# A helical minibinder against Cys-tRNA(Pro) deacylase

The starting design was a 74-residue minibinder that rested its third and fourth helices against the target, Cys-tRNA(Pro)/Cys-tRNA(Cys) deacylase from Pseudomonadota.

Target: MAATRGTDQLTRAGVAFTLHPYNYDPGAEKIGMAAAEALGLDPHLALKCLMVQVDGRPACCVIPSDASLSMKKVAAAFGAKQAAMMLPAKAEKLTGYHTGGISPFGQRKAVPVALEVTVSTAEKVWINAGQRGLLLGIAPGDALTVSGGKAAALIA

Starting binder: SPSSGRLSRRMRELVAELLRAYRELARELPDPRRLRRIMRTIMREVEEGELDDREVERIIANLRRRVRRARRRR

Co-folded model of the target and the binder:
Amino acid sequence: MAATRGTDQLTRAGVAFTLHPYNYDPGAEKIGMAAAEALGLDPHLALKCLMVQVDGRPACCVIPSDASLSMKKVAAAFGAKQAAMMLPAKAEKLTGYHTGGISPFGQRKAVPVALEVTVSTAEKVWINAGQRGLLLGIAPGDALTVSGGKAAALIA
Amino acid sequence: SPSSGRLSRRMRELVAELLRAYRELARELPDPRRLRRIMRTIMREVEEGELDDREVERIIANLRRRVRRARRRR
Repeated sequence: MAATRGTDQLTRAGVAFTLHPYNYDPGAEKIGMAAAEALGLDPHLALKCLMVQVDGRPACCVIPSDASLSMKKVAAAFGAKQAAMMLPAKAEKLTGYHTGGISPFGQRKAVPVALEVTVSTAEKVWINAGQRGLLLGIAPGDALTVSGGKAAALIA
Repeated sequence: SPSSGRLSRRMRELVAELLRAYRELARELPDPRRLRRIMRTIMREVEEGELDDREVERIIANLRRRVRRARRRR
């Protein structure tokens, strides 16, 4: 089994998850959509992990690959006045992952996590495992518990 | 905060469906506490106007699929 800091966190927590390797296309315009297509997954249940800053503090949003963040909703979700996308280089440095492989699990520094509420009642979602070309499948409730996160409305 | 009296007729119908699906799934779970917390968030977001009809329909569909799976295990 491939091991990342993210899969290690899930294993230590004792939660069930599955691993789904796929051919990572660095030229893909929408990496998460390409991953969903490669694996035959519903793009609304194949999630992307997006790092944001909320009133200057780092936070993590996990949303469907076929959706975009609403910065107004993101700010509200984290009790902040403003939200913005984190620059890719900063996200890599802070999380310890590479862009296209960022996971909400096992980040170098723990940050607040929010999961898009419309998928929080699904049986299973697919999230990057912490390396390019690898998704993990997990129950949304277990993802929330392990990440210490919450469900929130996040998408435009 | 938005008043519950401002919900459209369709959204009021969807909220009723949502609560039925929630109650059905909660009966099938050995520990419904996590589901209950998620439902409180969903209801707040509906009351605040942050979720539209399609988003609530997706939530309901997910709950109903989980109820069907839980019942097949019996």

Every structure here was generated by a model, and every effect on binding was predicted from those structures, not measured.

From helix 3, the binder's Ile38 and Ile42 covered a largely nonpolar patch formed by the target's Val117, Ser120 and Leu144. Helix 4 ran along the target from Thr118 to Glu123 and also reached its His44, while the connecting loop met its Lys73. Each round made one or two replacements in the template, meaning the best design so far, and was compared with it.

## Where the two helices met the target

Round 1 made Arg58Thr in helix 4, where the arginine had leaned on the target's His44 and hydrogen-bonded to it. This was predicted to diminish binding. The model could not place the variant reliably, but threonine was probably too short to reach the histidine.

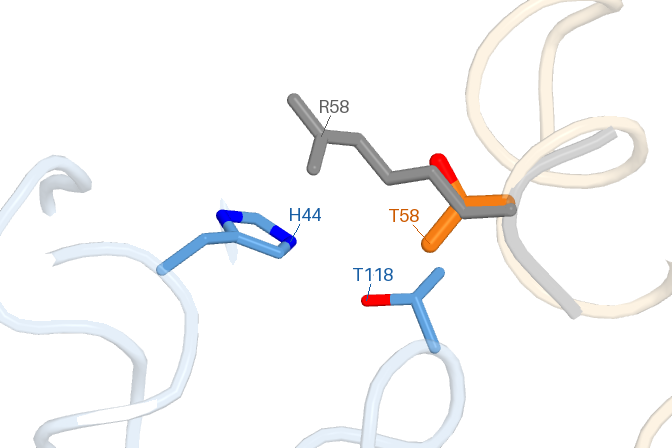
Arg58Thr near the target's His44 and Thr118, with the old side chain gray, the new one orange and target residues blue. Throughout, dashed lines are the polar contacts of just the one model drawn; only those that persist from model to model count as bonds in the text.

Round 2 combined Ile59Thr and Arg66Asn, also in helix 4. The isoleucine had covered the target's Thr118 and Thr121, and the arginine had lain against its Glu123. By the model, the variant was far less likely to bind. No dependable arrangement emerged; lost nonpolar surface, lost reach or both might have been responsible.

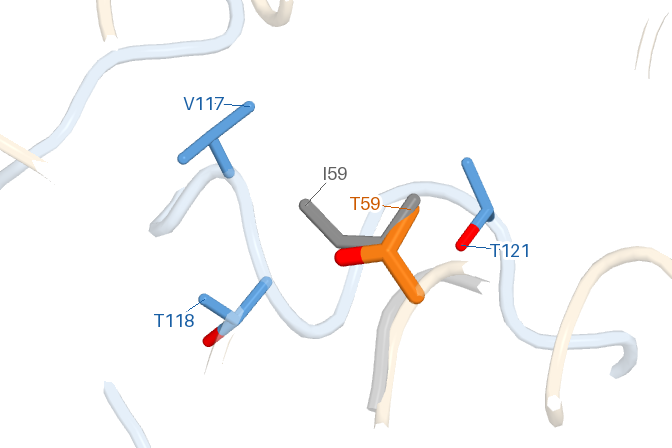
Ile59Thr, laid onto the template's pose, beside the target's Val117, Thr118 and Thr121.

Round 3 paired Thr41Val with Ile42Val in helix 3. The threonine had grazed the target's Val117 and Ala151, while the isoleucine had packed against Val117. The pair was predicted to boost binding greatly, and this design became the template. Val41 now sat against both target residues, whereas Val42 only brushed Val117. Exchanging a hydroxyl for a methyl at position 41 plausibly suited this nonpolar spot, though the round did not separate the replacements.

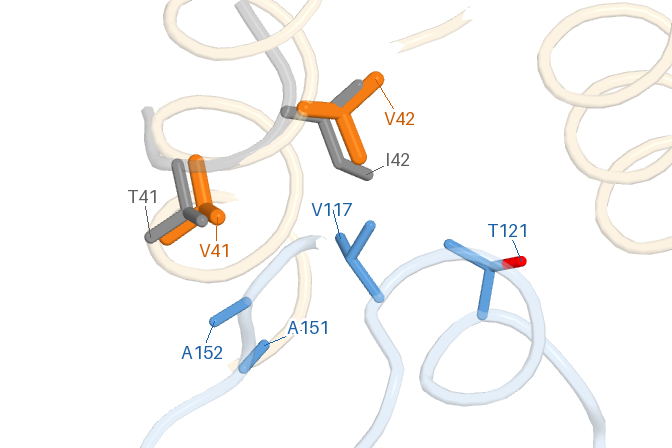
Thr41Val and Ile42Val near the target's Val117 and Ala151.

Round 4 tried Ile59Leu, at the residue covering the target's Thr118 and Thr121. The model rated it less likely to bind. Leucine still touched both threonines, but the binder's Val41 left the target's Val117, and its Arg58 lost the hydrogen bond to His44. Different branching may have shifted how the helices sat.

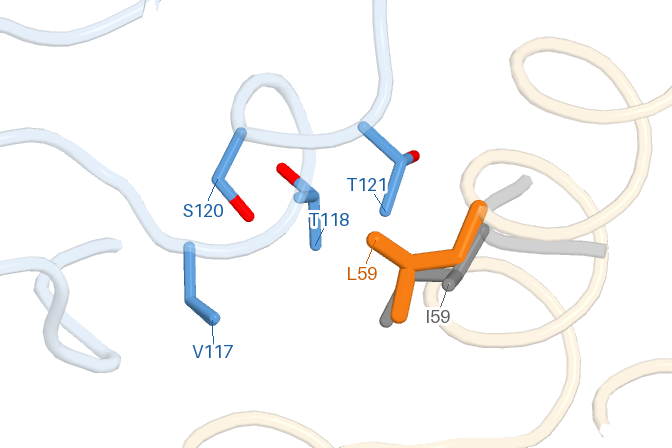
Ile59Leu beside the target's Thr118 and Thr121.

## The rim near the target's Asp142

In round 5, Arg34Gln replaced a helix 3 arginine that had touched the target's Gly141, formed a salt bridge with Asp142 and hydrogen-bonded to Thr145. It was predicted to boost binding and was carried forward. Glutamine settled against the target's Leu144, and the binder's Glu50 gained a salt bridge to the target's Lys73. The contacts did not clearly explain the gain, although exposed salt bridges often contribute little because water competes for both partners.

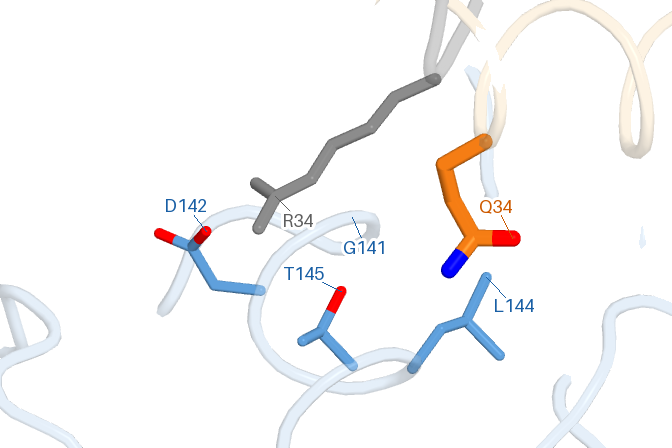
Arg34Gln among the target's Gly141, Asp142, Leu144 and Thr145.

## Along the target from Val117 to Glu123

Round 6 introduced Asn62Glu in helix 4, where asparagine had hydrogen-bonded to the target's Thr121 and nestled against it and Ala122. Predicted binding diminished sharply. Glutamate kept only the Ala122 contact, probably because its longer, charged side chain could not reproduce the amide's hydrogen bonding.

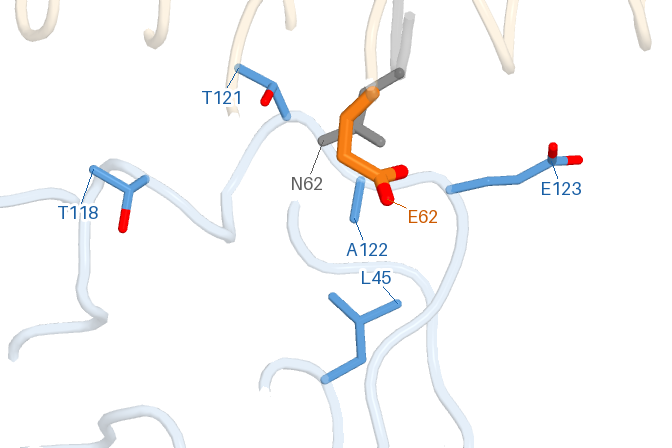
Asn62Glu facing the target's Thr121, Ala122 and Glu123.

Round 7, Val41Thr, restored the original residue where valine had rested on the target's Val117. This left the design less likely to bind, by the model. Threonine still touched Val117, suggesting that the nonpolar character of the contact mattered, and that Val41 had supplied some of the gain in round 3.

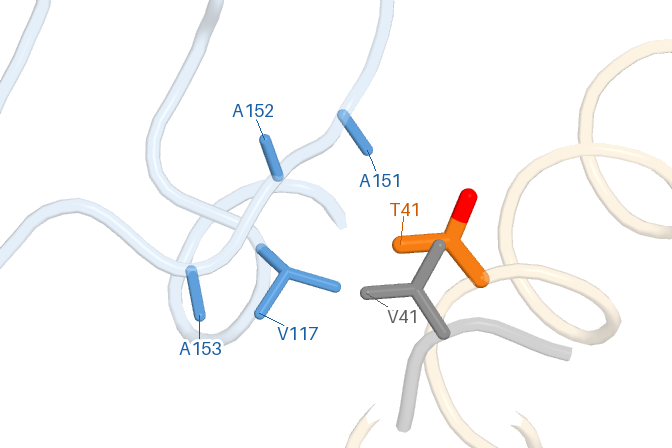
Val41Thr beside the target's Val117 and Ala151.

Round 8 joined Ile38Met, over the target's Ser120 and Leu144, with Arg58Ser, at its His44. Together they were predicted to diminish binding greatly. Methionine kept Leu144 but lost Ser120, and serine scarcely reached His44. Either loss could have contributed.

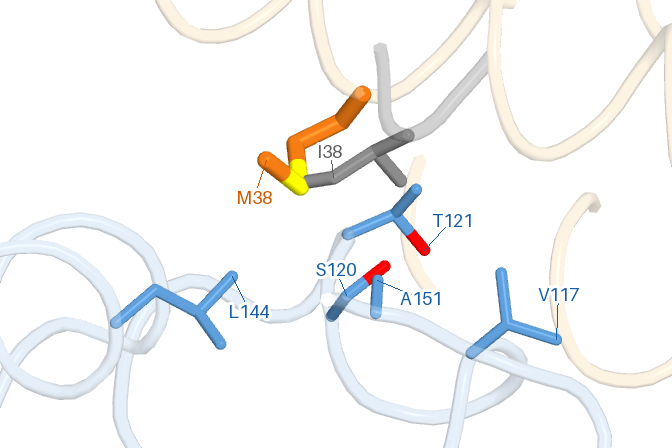
Ile38Met near the target's Ser120 and Leu144.

Round 9 made Arg58Lys and Arg69Glu in helix 4. The first arginine had held the target's His44, and the second had formed a salt bridge with its Glu123. Binding became less likely, by the model. Both new side chains made only glancing contact with those partners. Lysine lacked arginine's flat, hydrogen-bonding head, and glutamate brought like charges together, so either might have been the cause.

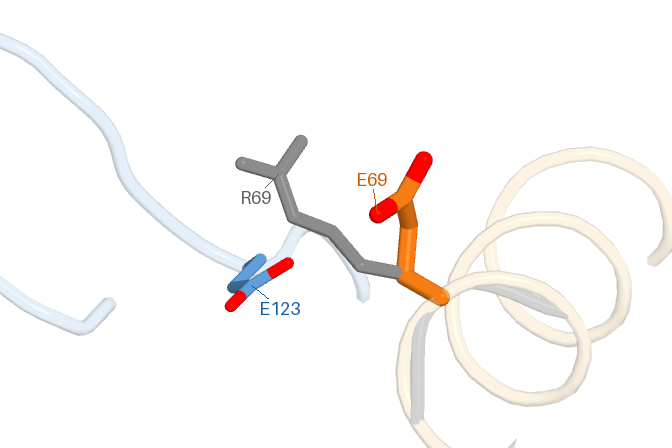
Arg69Glu near the target's Glu123, with the template laid onto the new pose.

Round 10 brought Asn62Asp and Arg66Tyr. Both old residues had hydrogen-bonded to the target's Thr121, the arginine to its backbone while also touching Glu123. The model found the variant much less likely to bind and gave it no trustworthy placement. An acid near Glu123 or a rigid ring in place of arginine may have fitted poorly.

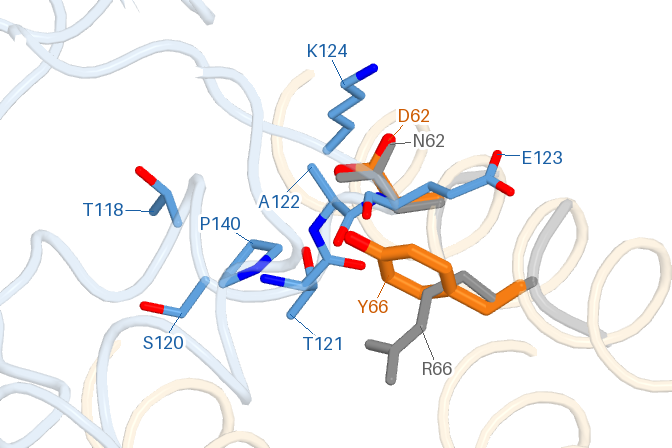
Asn62Asp and Arg66Tyr, laid onto the template's pose, near the target's Thr121, Ala122 and Glu123.

In round 11, Ile38Val shortened the residue on the target's Ser120 and Leu144, and Arg66Trp replaced the one at its Thr121 and Glu123. The combination was predicted to diminish binding. Valine no longer reached Leu144, while tryptophan spread across Thr121, Ala122 and Glu123 without the backbone hydrogen bond. The added surface apparently did not make up for these losses.

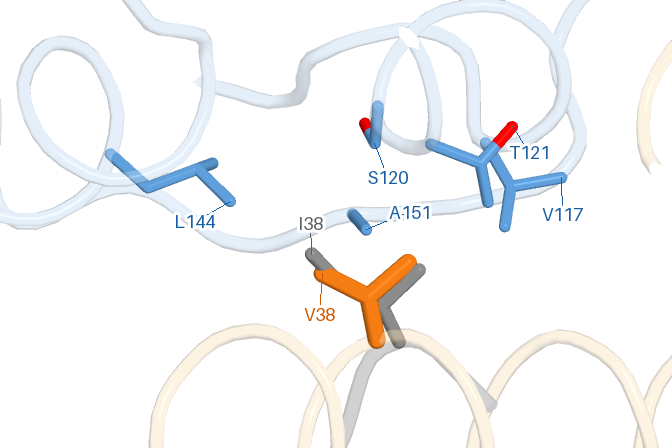
Ile38Val beside the target's Ser120 and Leu144.

Round 12 tested Leu63His, at a helix 4 residue that had only skimmed the target's Thr121. By the model, binding became far less likely, and the binder's position was uncertain. So light a contact hardly explained this; perhaps leucine also supported the binder's own helix packing.

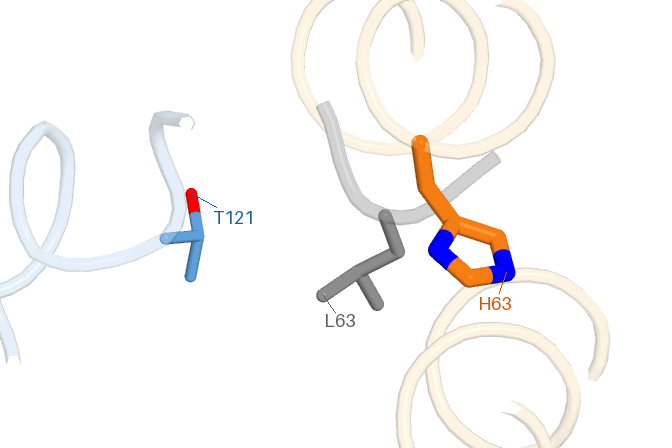
Leu63His, laid onto the template's pose, near the target's Thr121.

Round 13 made Ile38Lys, again at the contact with the target's Ser120 and Leu144. It was predicted to diminish binding severely. The binder adopted a different pose, with lysine against the target's Ile31, probably because burying a charge on the original patch was too costly.

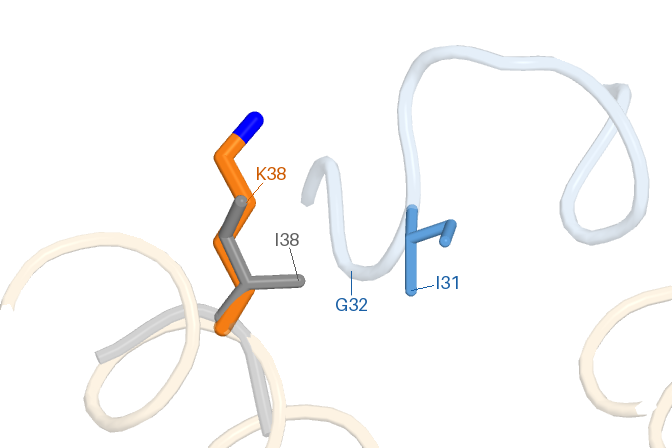
Ile38Lys near the target's Ile31 and Gly32, with the template laid onto the new pose.

Round 14 combined Asn62Leu and Arg66Glu, at the two residues hydrogen-bonded to the target's Thr121. The result was far less likely to bind, by the model, and had no convincing pose. Neither new side chain could donate a hydrogen bond, and glutamate may also have been repelled by the target's Glu123.

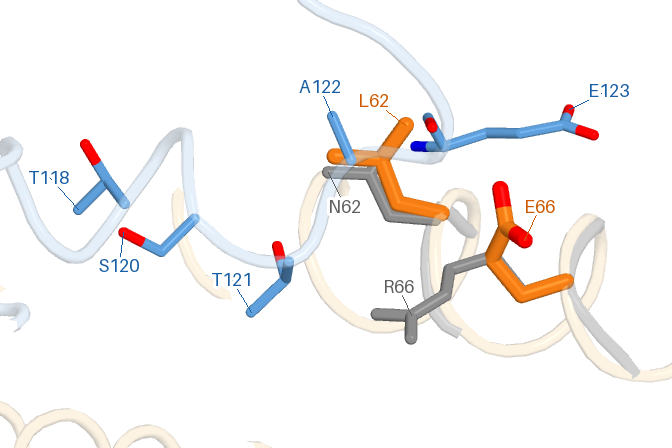
Asn62Leu and Arg66Glu, laid onto the template's pose, near the target's Thr121 and Glu123.

## The connecting loop and its flanking helices

Round 15 placed Glu50Trp in the binder's loop, where glutamate had formed a salt bridge with the target's Lys73. Predicted binding was essentially unchanged, and the template stayed. Tryptophan lay against the target's Lys72, Lys73 and Ala76, but the binder's Val41 slipped off the target's Val117. Gains and losses may have cancelled.

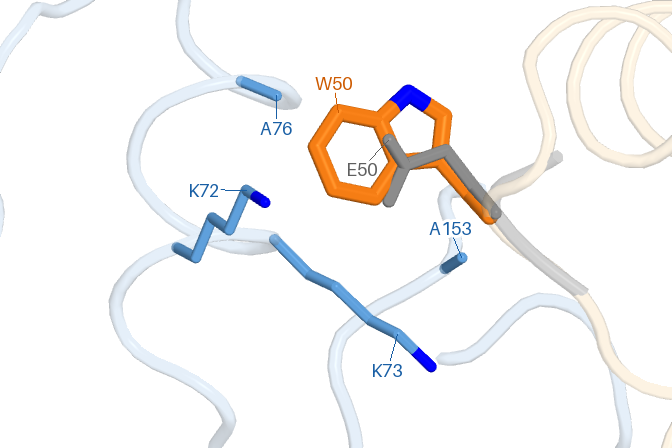
Glu50Trp near the target's Lys72, Lys73 and Ala76, with the template laid onto the new pose.

Round 16 tried Asn62Val, at the contact with the target's Thr121 and Ala122. This greatly diminished predicted binding. Valine kept only Ala122, and helix 3 lost packing on the target's Val117 and Leu144. As with glutamate, the likely problem was the loss of a compact, hydrogen-bonding amide.

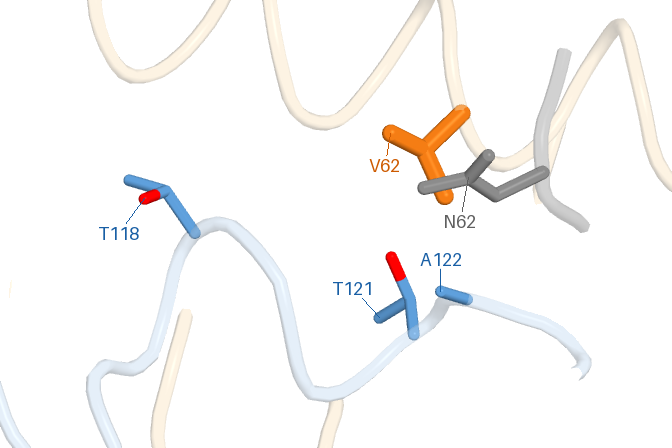
Asn62Val beside the target's Thr118, Thr121 and Ala122.

Round 17 made Glu45Ala in helix 3 and Arg69Ala in helix 4. The glutamate had rested on the target's Ala153, and the arginine had paired with its Glu123. The variant was more likely to bind, by the model, and became the template. Both alanines hardly met the target, while the binder's Gln34 gained a hydrogen bond to the backbone of the target's Gly141. Trimming flexible side chains at the edge may have eased the fit, though neither replacement was tested alone.

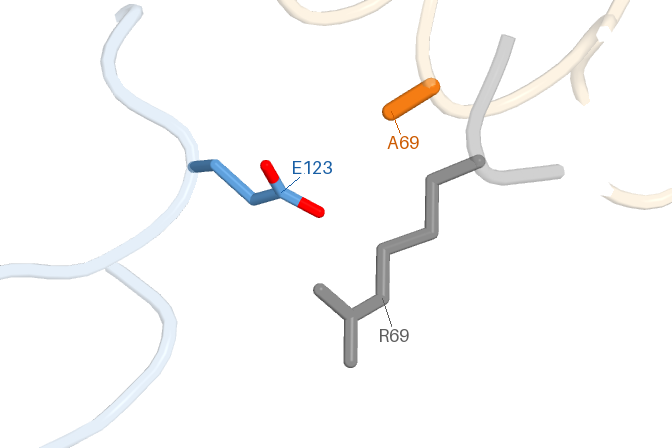
Arg69Ala near the target's Glu123.

## The interface as a whole

The best design carried Arg34Gln, Thr41Val, Ile42Val, Glu45Ala and Arg69Ala. By the model, it was far more likely to bind than the starting design, and its interface was predicted with confidence.

Best design: SPSSGRLSRRMRELVAELLRAYRELARELPDPRQLRRIMRVVMRAVEEGELDDREVERIIANLRRRVRAARRRR

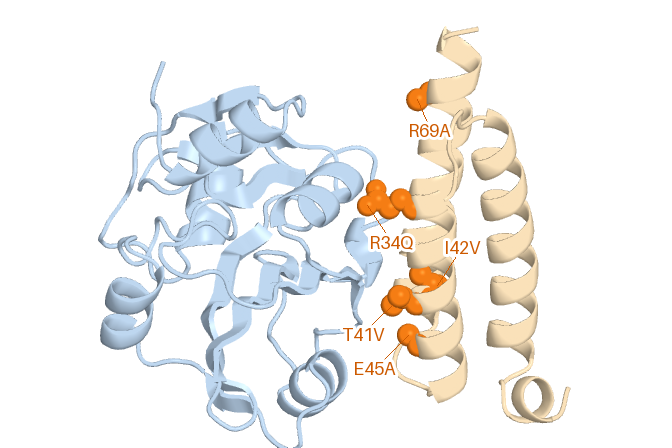
The whole final complex, with the target pale blue, the binder pale orange and side chains that differ from the start as orange spheres.

On the binder's helix 3, the predictions favored branched nonpolar side chains: Ile38 on the target's Ser120 and Leu144, and Val41 on its Val117. On helix 4, they favored Ile59 and Leu63 around the target's Thr121, Asn62 hydrogen-bonding to that threonine and the Thr118 backbone, and Arg58 reaching the target's His44. Arg66 also seemed worth keeping, though it was never replaced alone.

At the edges, neutral residues served well at binder positions 34, 45 and 69, salt bridges to the target's Asp142 and Glu123 appeared dispensable, and position 50 tolerated a large ring. The changes to avoid, by the model, were a charge at 38, a polar side chain at 41 or 63, a shorter one at 58, altered branching at 59, and an acidic or nonpolar substitute for Asn62.